User: Which surface of the target, a GCN5-related N-acetyltransferase from Thermoproteaceae, does this nanobody cover?

Target: MRSGIEVRQCGLNIIDLVEDLERRIFRPSEVYTRGFLEWLCENCSNSSYVAVKDGVYVGYIITCIDRPGQGHVVSLGVLAEYRRMGVGRLLMCSSICRLRGIVDSIVLEVRVSNDAAINLYRSLGFRIHHTIPGYYSDGESAYFMVLDNEYLNQAYLKCQCGSEQG

Starting nanobody: EVQLVESGGRLVRTGGSLRLSCAASGDIFSILVMGWFRQAPGKEREVVAEITVSRGRPWHADFVKGRFTISRDNAKNTVYLQMNSLKPEDTAVYYCAAYVRLSRGGFELHWGQGTQVTVSS

Computed backbone of the complex, before any changes:
């Protein structure tokens, strides 16, 4: 909010923008198909967001409730030109805050080589639970990371959940 | 566990038509989206068309719009790909695929075995 970056709910009405962001951010082998993105935006919109800076859509997060009590960050992406400006953290915090009182853990998968994302997730209290060998189509492994119940309250404080200024 | 079985791939002439079928079995209630991908020799696998299971909302890649149509028979848990005005560049192995919700949480893309479509001049 104070960063000059606006956050808006991610839904089917902006699916073309989400698909475009997916193709620009992720490797072709990692891009979700249009049909699955439509399903995600229809069914996970309540905890999913897009980031807008100066009228430009610069990133998005899709977070779903996979099973009772568990949030899952399915996709998080920020255009390269807008990285290291706090967009990723803002998007993560938007999902985390929305899920307060609804889940007792949040999980995600991340390339073992993606140090920037891993550092972001650790700063919010995510911890590496295990490695999933060969998770990505190019053979790279993923870390499965968990923001577990014992660290959720700290994450809400770090994200300043409920501290909006209008 | 979800299983996907394709059928209908064969040799057809340019301009011809073909219908592919993909029957889903097993834990069919975990299936969210079904679709067709194809892979030509020496090329990467690419999405052709998809359909949501709950609402039956179809989507088609631009390179097949007007020629291919995806549809679903809810009673048979089967999706079809009607392929018209076939061209030699449509020659590929066609794979049925499904996005499924995992019981442990998360989503996974499941694949069929593939069915060969060959379009001759």
């Amino acid at each position: 909010m104070r960063s000059g970056i606006e956050v808006r709910q991610c839904g089917l009405n902006i699916i073309d923008l989400v698909e475009d962001l997916e193709r620009r951010i992720f490797r072709p082998s990692e891009v979700y198909t249009r049909g699955f993105l439509e399903w995600l935006c229809e069914n996970c919109s309540n905890s999913s967001y897009v980031a807008v800076k100066d009228g430009v859509y610069v990133g998005y997060i899709i977070t779903c409730i996979d099973r009772p009590g568990q949030g899952h960050v399915v996709s998080l992406g920020v255009l390269a030109e807008y990285r290291r400006m706090g967009v990723g953290r803002l998007l993560m915090c938007s999902s985390i805050c929305r899920l307060r009182g609804i889940v007792d853990s949040i999980v995600l998968e991340v390339r073992v080589s993606n140090d920037a994302a891993i550092n972001l997730y650790r700063s919010l209290g995510f911890r590496i639970h295990h490695t999933i060998p060969g998770y990505y189509s190019d053979g790279e492994s993923a870390y499965f990371m968990v923001l577990d119940n014992e660290y959720l309250n700290q994450a809400y404080l770090k994200c300043q959940c409920g501290s909006e200024q209008g | 566990e979800v299983q996907l079985v394709e059928s209908g791939g064969r040799l057809v002439r340019t301009g011809g038509s073909l219908r592919l079928s993909c029957a889903a079995s097993g834990d069919i209630f975990s299936i969210l989206v079904m679709g067709w991908f194809r892979q030509a020799p020496g090329k990467e696998r690419e999405v052709v068309a998809e359909i949501t299971v709950s609402r039956g909302r179809p989507w088609h890649a631009d390179f097949v719009k007007g020629r291919f149509t995806i549809s679903r028979d809810n009673a048979k848990n089967t999706v079809y790909l009607q392929m018209n005005s076939l061209k030699p560049e449509d020659t590929a192995v066609y794979y049925c695929a499904a996005y499924v919700r995992l019981s442990r949480g998360g989503f996974e893309l499941h694949w069929g075995q593939g069915t060969q479509v060959t379009v001759s001049s």

Expert: It covers a mostly helical stretch from target Tyr32 to Glu42, including Phe36 and Trp39, and reaches the neighboring strands around Asp66 and Val74. Numbering is sequential along each chain and follows no antibody scheme. All structures and binding effects here are computed predictions, not experimental measurements.

User: What does R104E in CDR3 do?

Expert: R104E ranks better and becomes the parent, the design that further substitutions build on. Binder Arg104 grazes target Arg67 and Gln70, while Glu104 has no steady partner. Removing a positive charge near target Arg67 may relieve repulsion.

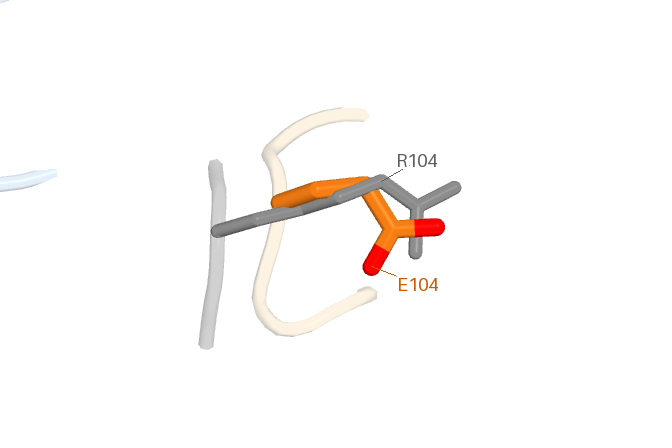
R104E is shown with the old side chain gray and the new one orange; target residues, blue in close-ups, are too distant to appear here. Here and below, any dashes link polar atoms that lie close in one sampled model; the text goes by what most predictions agree on, which may be fewer bonds.

User: And F107R, in the same loop?

Expert: F107R is predicted to impair binding severely. Binder Phe107 rests against target Phe36, Trp39, Leu40 and Val74, whereas the arginine variant cannot be placed reliably. This hydrophobic patch probably accommodates a charge poorly.

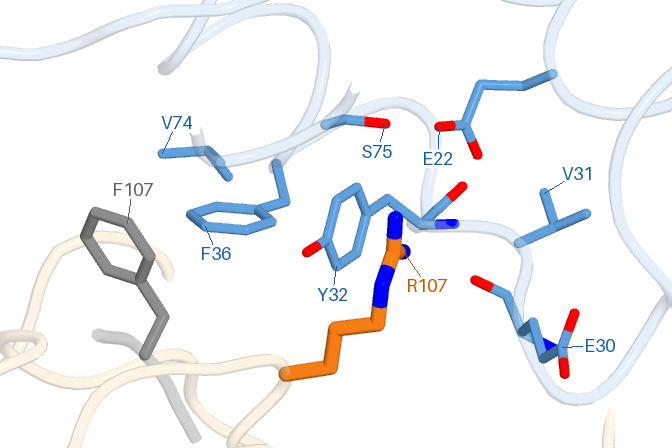
F107R is overlaid on the parent's pose, near target Tyr32, Phe36 and Val74.

User: What about L32I in CDR1 with E50S in CDR2?

Expert: The pair ranks far worse, with no dependable pose. In the parent, binder Leu32 lies against target Trp39, and binder Glu50 hydrogen-bonds to target Thr33 and the Gly35 backbone. Serine may be too short to make those bonds, but this trial cannot separate the two substitutions.

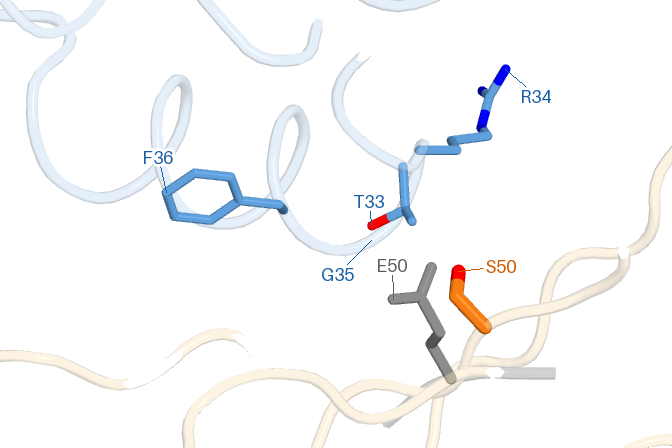
E50S is shown with target Thr33, Arg34, Gly35 and Phe36.

User: How does G105R in CDR3 fare?

Expert: It is computed to be strongly unfavorable. Binder Gly105 just brushes target Asp66 and His72, and with arginine no convincing binding pose emerges. The loop may need glycine's small size or backbone freedom.

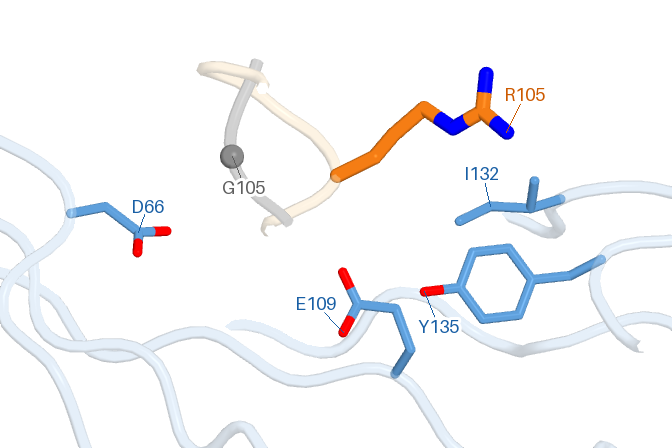
G105R is shown with target Asp66, Glu109, Ile132 and Tyr135.

User: What happens with R55K in CDR2 plus R101Q in CDR3?

Expert: Together they are predicted to improve binding, and both are carried forward. Binder Lys55 keeps arginine's packing and salt bridge with target Glu42. Binder Gln101 only skims target Asp66, where Arg101 makes a salt bridge and a hydrogen bond to the backbone. These contacts do not explain the gain.

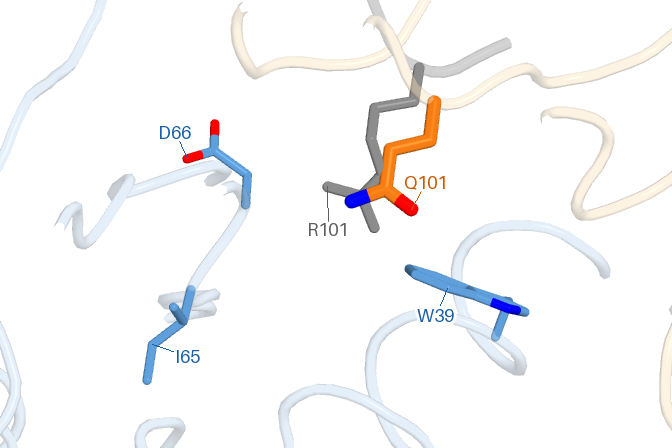
R101Q is shown with target Trp39, Ile65 and Asp66.

User: What if K55R alone restores that arginine?

Expert: K55R ranks worse, so lysine stays. Either residue lies against target Glu42 and forms a salt bridge with it. This trial isolates a preference for lysine in this parent, though the contacts offer no reason for it.

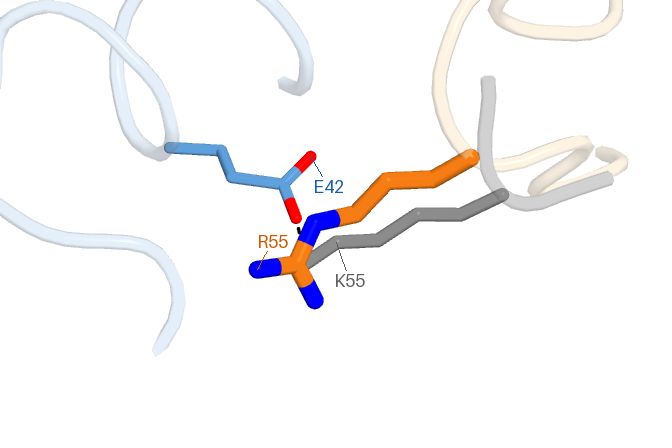
K55R is shown beside target Glu42.

User: What does F107T do?

Expert: F107T is computed to be highly unfavorable. The binder loses the ring that meets target Phe36, Trp39, Leu40 and Val74, and its pose becomes uncertain. Since neutral threonine and charged arginine both fare badly, the patch seems to need a large hydrophobic group.

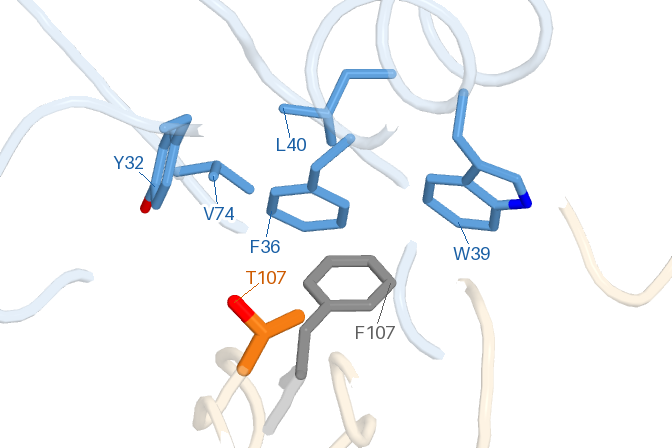
F107T is shown with target Tyr32, Phe36, Trp39, Leu40 and Val74.

User: And W59Y in CDR2 together with G105D?

Expert: This combination ranks far worse. Binder Tyr59 leans on target Arg34, as tryptophan does. Binder Asp105 gains a salt bridge with target Arg67 but sits near the like charge of Asp66. Although binder Thr52 now meets target Trp39, binder Gly106 loses its backbone hydrogen bond to target Asp66, and binder Phe107 leaves target Leu40. A disturbed CDR3 is a plausible cause, though neither substitution is isolated.

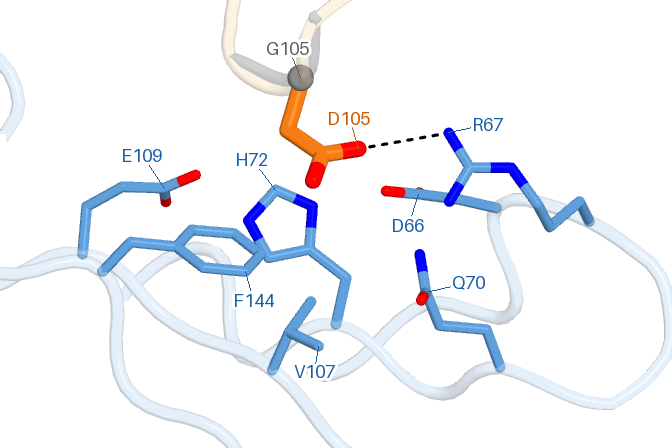
G105D is shown with the parent overlaid on the new pose, near target Asp66, Arg67 and His72.

User: How about E104R with G105S?

Expert: They are predicted to impair binding greatly. Binder Ser105 gains a hydrogen bond to target Asp66 and contact with Phe144, and the binder's Ser103 backbone bonds to target Arg67. However, binder Phe107 again loses target Leu40, and binder Arg104 returns a positive charge to the edge of target Arg67. Either substitution could contribute to the loss.

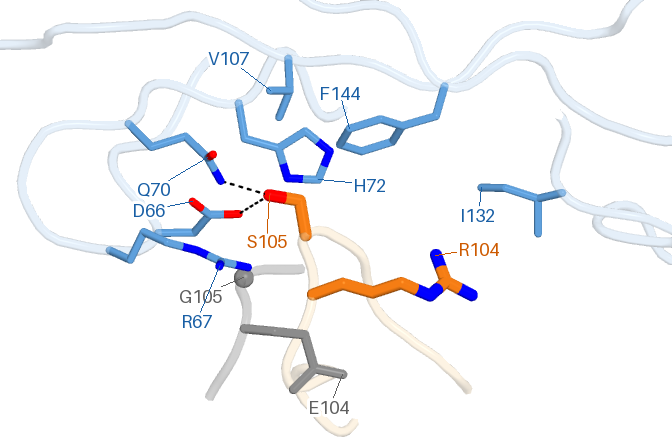
G105S and E104R are shown with target Asp66, Arg67, Gln70 and Phe144.

User: What about G105E by itself?

Expert: G105E ranks far worse. Binder Glu105 hydrogen-bonds to target His130 and touches Ile132, while the binder's Gly106 backbone switches from target Asp66 to Glu109. Binder Thr52 gains target Trp39, but binder Phe107 loses both Trp39 and Leu40. Every variant replacing Gly105 fares badly regardless of charge, suggesting that a side chain here displaces the loop.

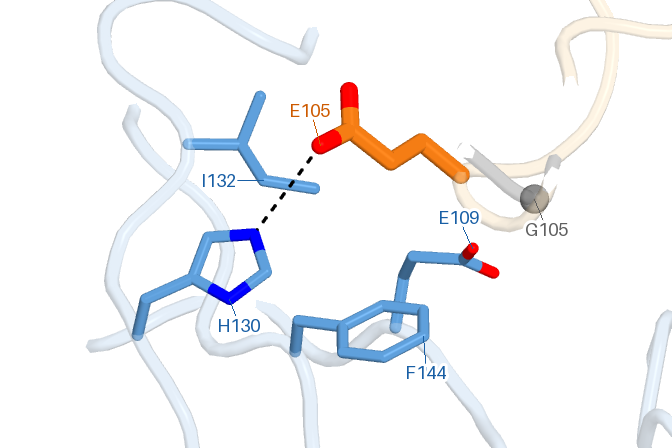
G105E is shown with the parent overlaid on the new pose, near target Glu109, His130, Ile132 and Phe144.

User: What comes of pairing E50Q with W59Y?

Expert: The pair is computed to be unfavorable. Binder Gln50 retains the hydrogen bonds to target Thr33 and the Gly35 backbone but no longer packs against Thr33. Binder Tyr59 still meets target Arg34. The cost could come from the lost packing, the lost charge or the smaller ring.

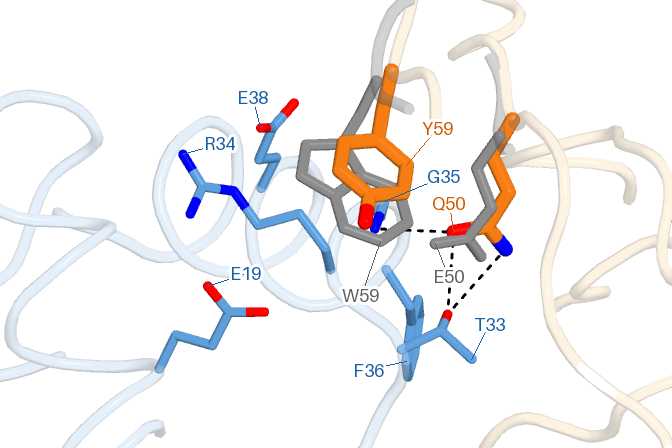
E50Q and W59Y are shown with target Thr33, Arg34, Gly35 and Glu38.

User: And T52N in CDR2?

Expert: T52N is predicted to improve binding and joins the parent. Binder Thr52 lightly touches target Gly35, whereas Asn52 brushes target Trp39 and Glu42. Binder Phe107 also gains contact with target Cys64, so the benefit may come indirectly from how the nanobody settles.

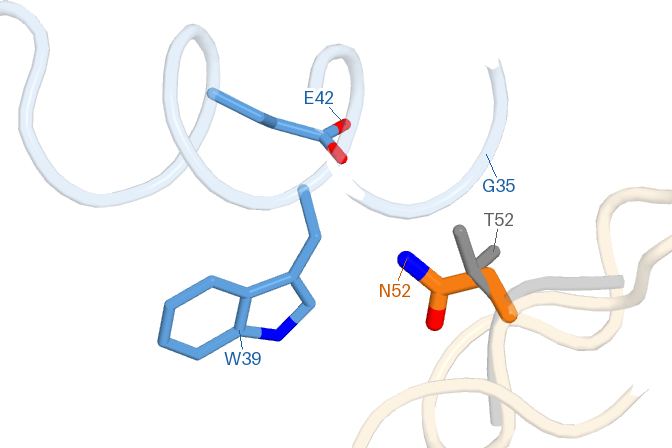
T52N is shown with target Gly35, Trp39 and Glu42.

User: How does G106L in CDR3 compare?

Expert: It ranks far worse. Binder Leu106 lies against target Glu109 and Tyr135, but glycine's backbone hydrogen bond to target Asp66 disappears. So do a bond that binder Gln101 makes to the Asp66 backbone in this parent and the contact between binder Phe107 and target Cys64. The added bulk probably shifts CDR3.

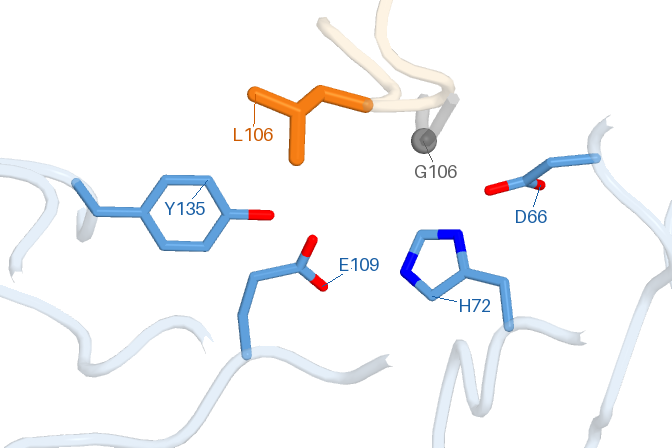
G106L is shown with target Asp66, His72, Glu109 and Tyr135.

User: What about M34I in CDR1 with Q101R?

Expert: The pair ranks about the same, and the parent stays. Neither residue at binder position 34 has a steady target contact. Binder Arg101 grazes target Trp39 and Asp66 without glutamine's hydrogen bond. Binder Asn52 gains a hydrogen bond to target Glu42, while binder Phe107 loses target Cys64, so gains and losses may cancel.

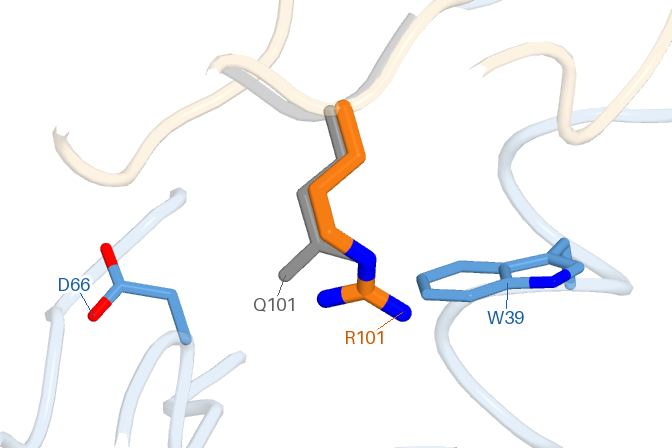
Q101R is shown with target Trp39 and Asp66.

User: What does P58I in CDR2 do?

Expert: P58I is computed to be roughly neutral and is not kept. Neither proline nor isoleucine engages the target consistently. Binder Val47 loses contact with target Thr33, apparently at little cost.

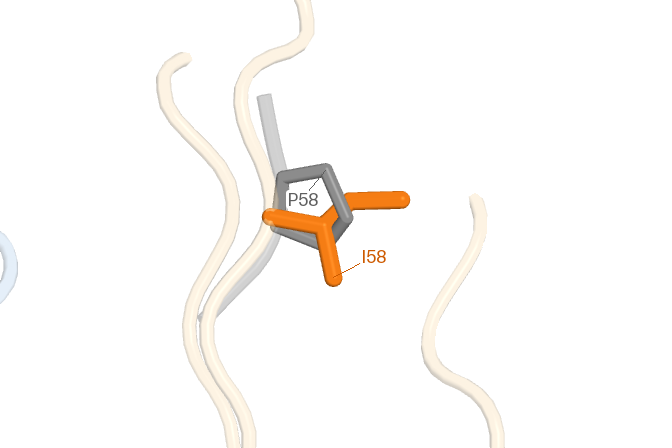
P58I is shown with no target residue near enough to draw.

User: And S54A, also in CDR2?

Expert: Predicted binding is essentially unchanged, so serine stays. Neither side chain makes lasting contact with the target, which probably explains why the hydroxyl matters little.

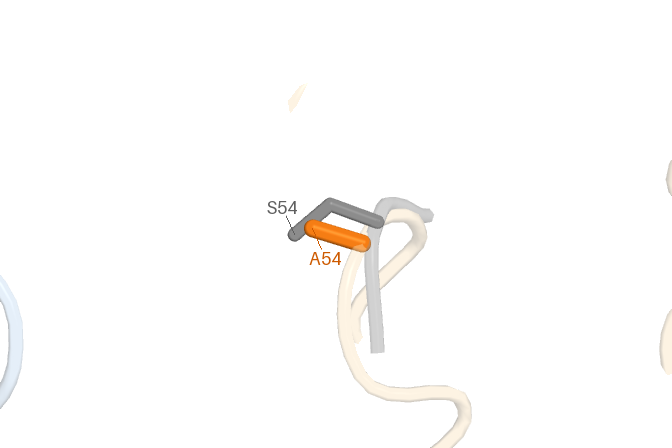
S54A is shown with no target residue within drawing range.

User: Which design is best overall?

Expert: The nanobody carrying T52N, R55K, R101Q and R104E ranks far better than the start, and its interface is predicted with confidence.

Its sequence: EVQLVESGGRLVRTGGSLRLSCAASGDIFSILVMGWFRQAPGKEREVVAEINVSKGRPWHADFVKGRFTISRDNAKNTVYLQMNSLKPEDTAVYYCAAYVQLSEGGFELHWGQGTQVTVSS

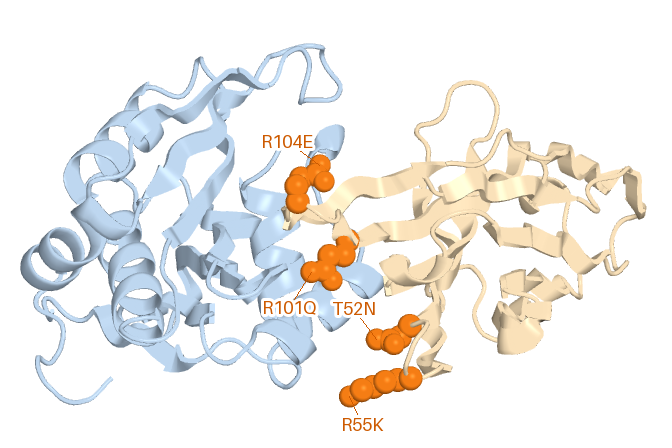
The final complex is shown with the target pale blue, the binder pale orange and the side chains that differ from the start as orange spheres.

User: What does this target want from a binder?

Expert: The predictions favor a large hydrophobic side chain at binder position 107, where phenylalanine meets target Phe36, Trp39, Leu40, Cys64 and Val74. They also favor glycines at binder positions 105 and 106, with the Gly106 backbone and Gln101 hydrogen-bonding to target Asp66, and glutamate over arginine at binder position 104.

Along the helical stretch, binder Leu32, Val33, Phe37 and Tyr99 supply nonpolar and aromatic packing around target Thr33, Gly35, Phe36 and Trp39. Binder Glu50 hydrogen-bonds to target Thr33 and Gly35, and binder Trp59 covers target Arg34, although no trial isolates any of these. Target Glu38 and Glu42 pair with positive charges, supplied by binder Arg57 and, at position 55, preferably lysine. Nearby, asparagine is favored over threonine at binder position 52.

The predictions disfavor a charged or small polar residue in place of binder Phe107, and side chains on the two preceding glycines, even when they add contacts of their own.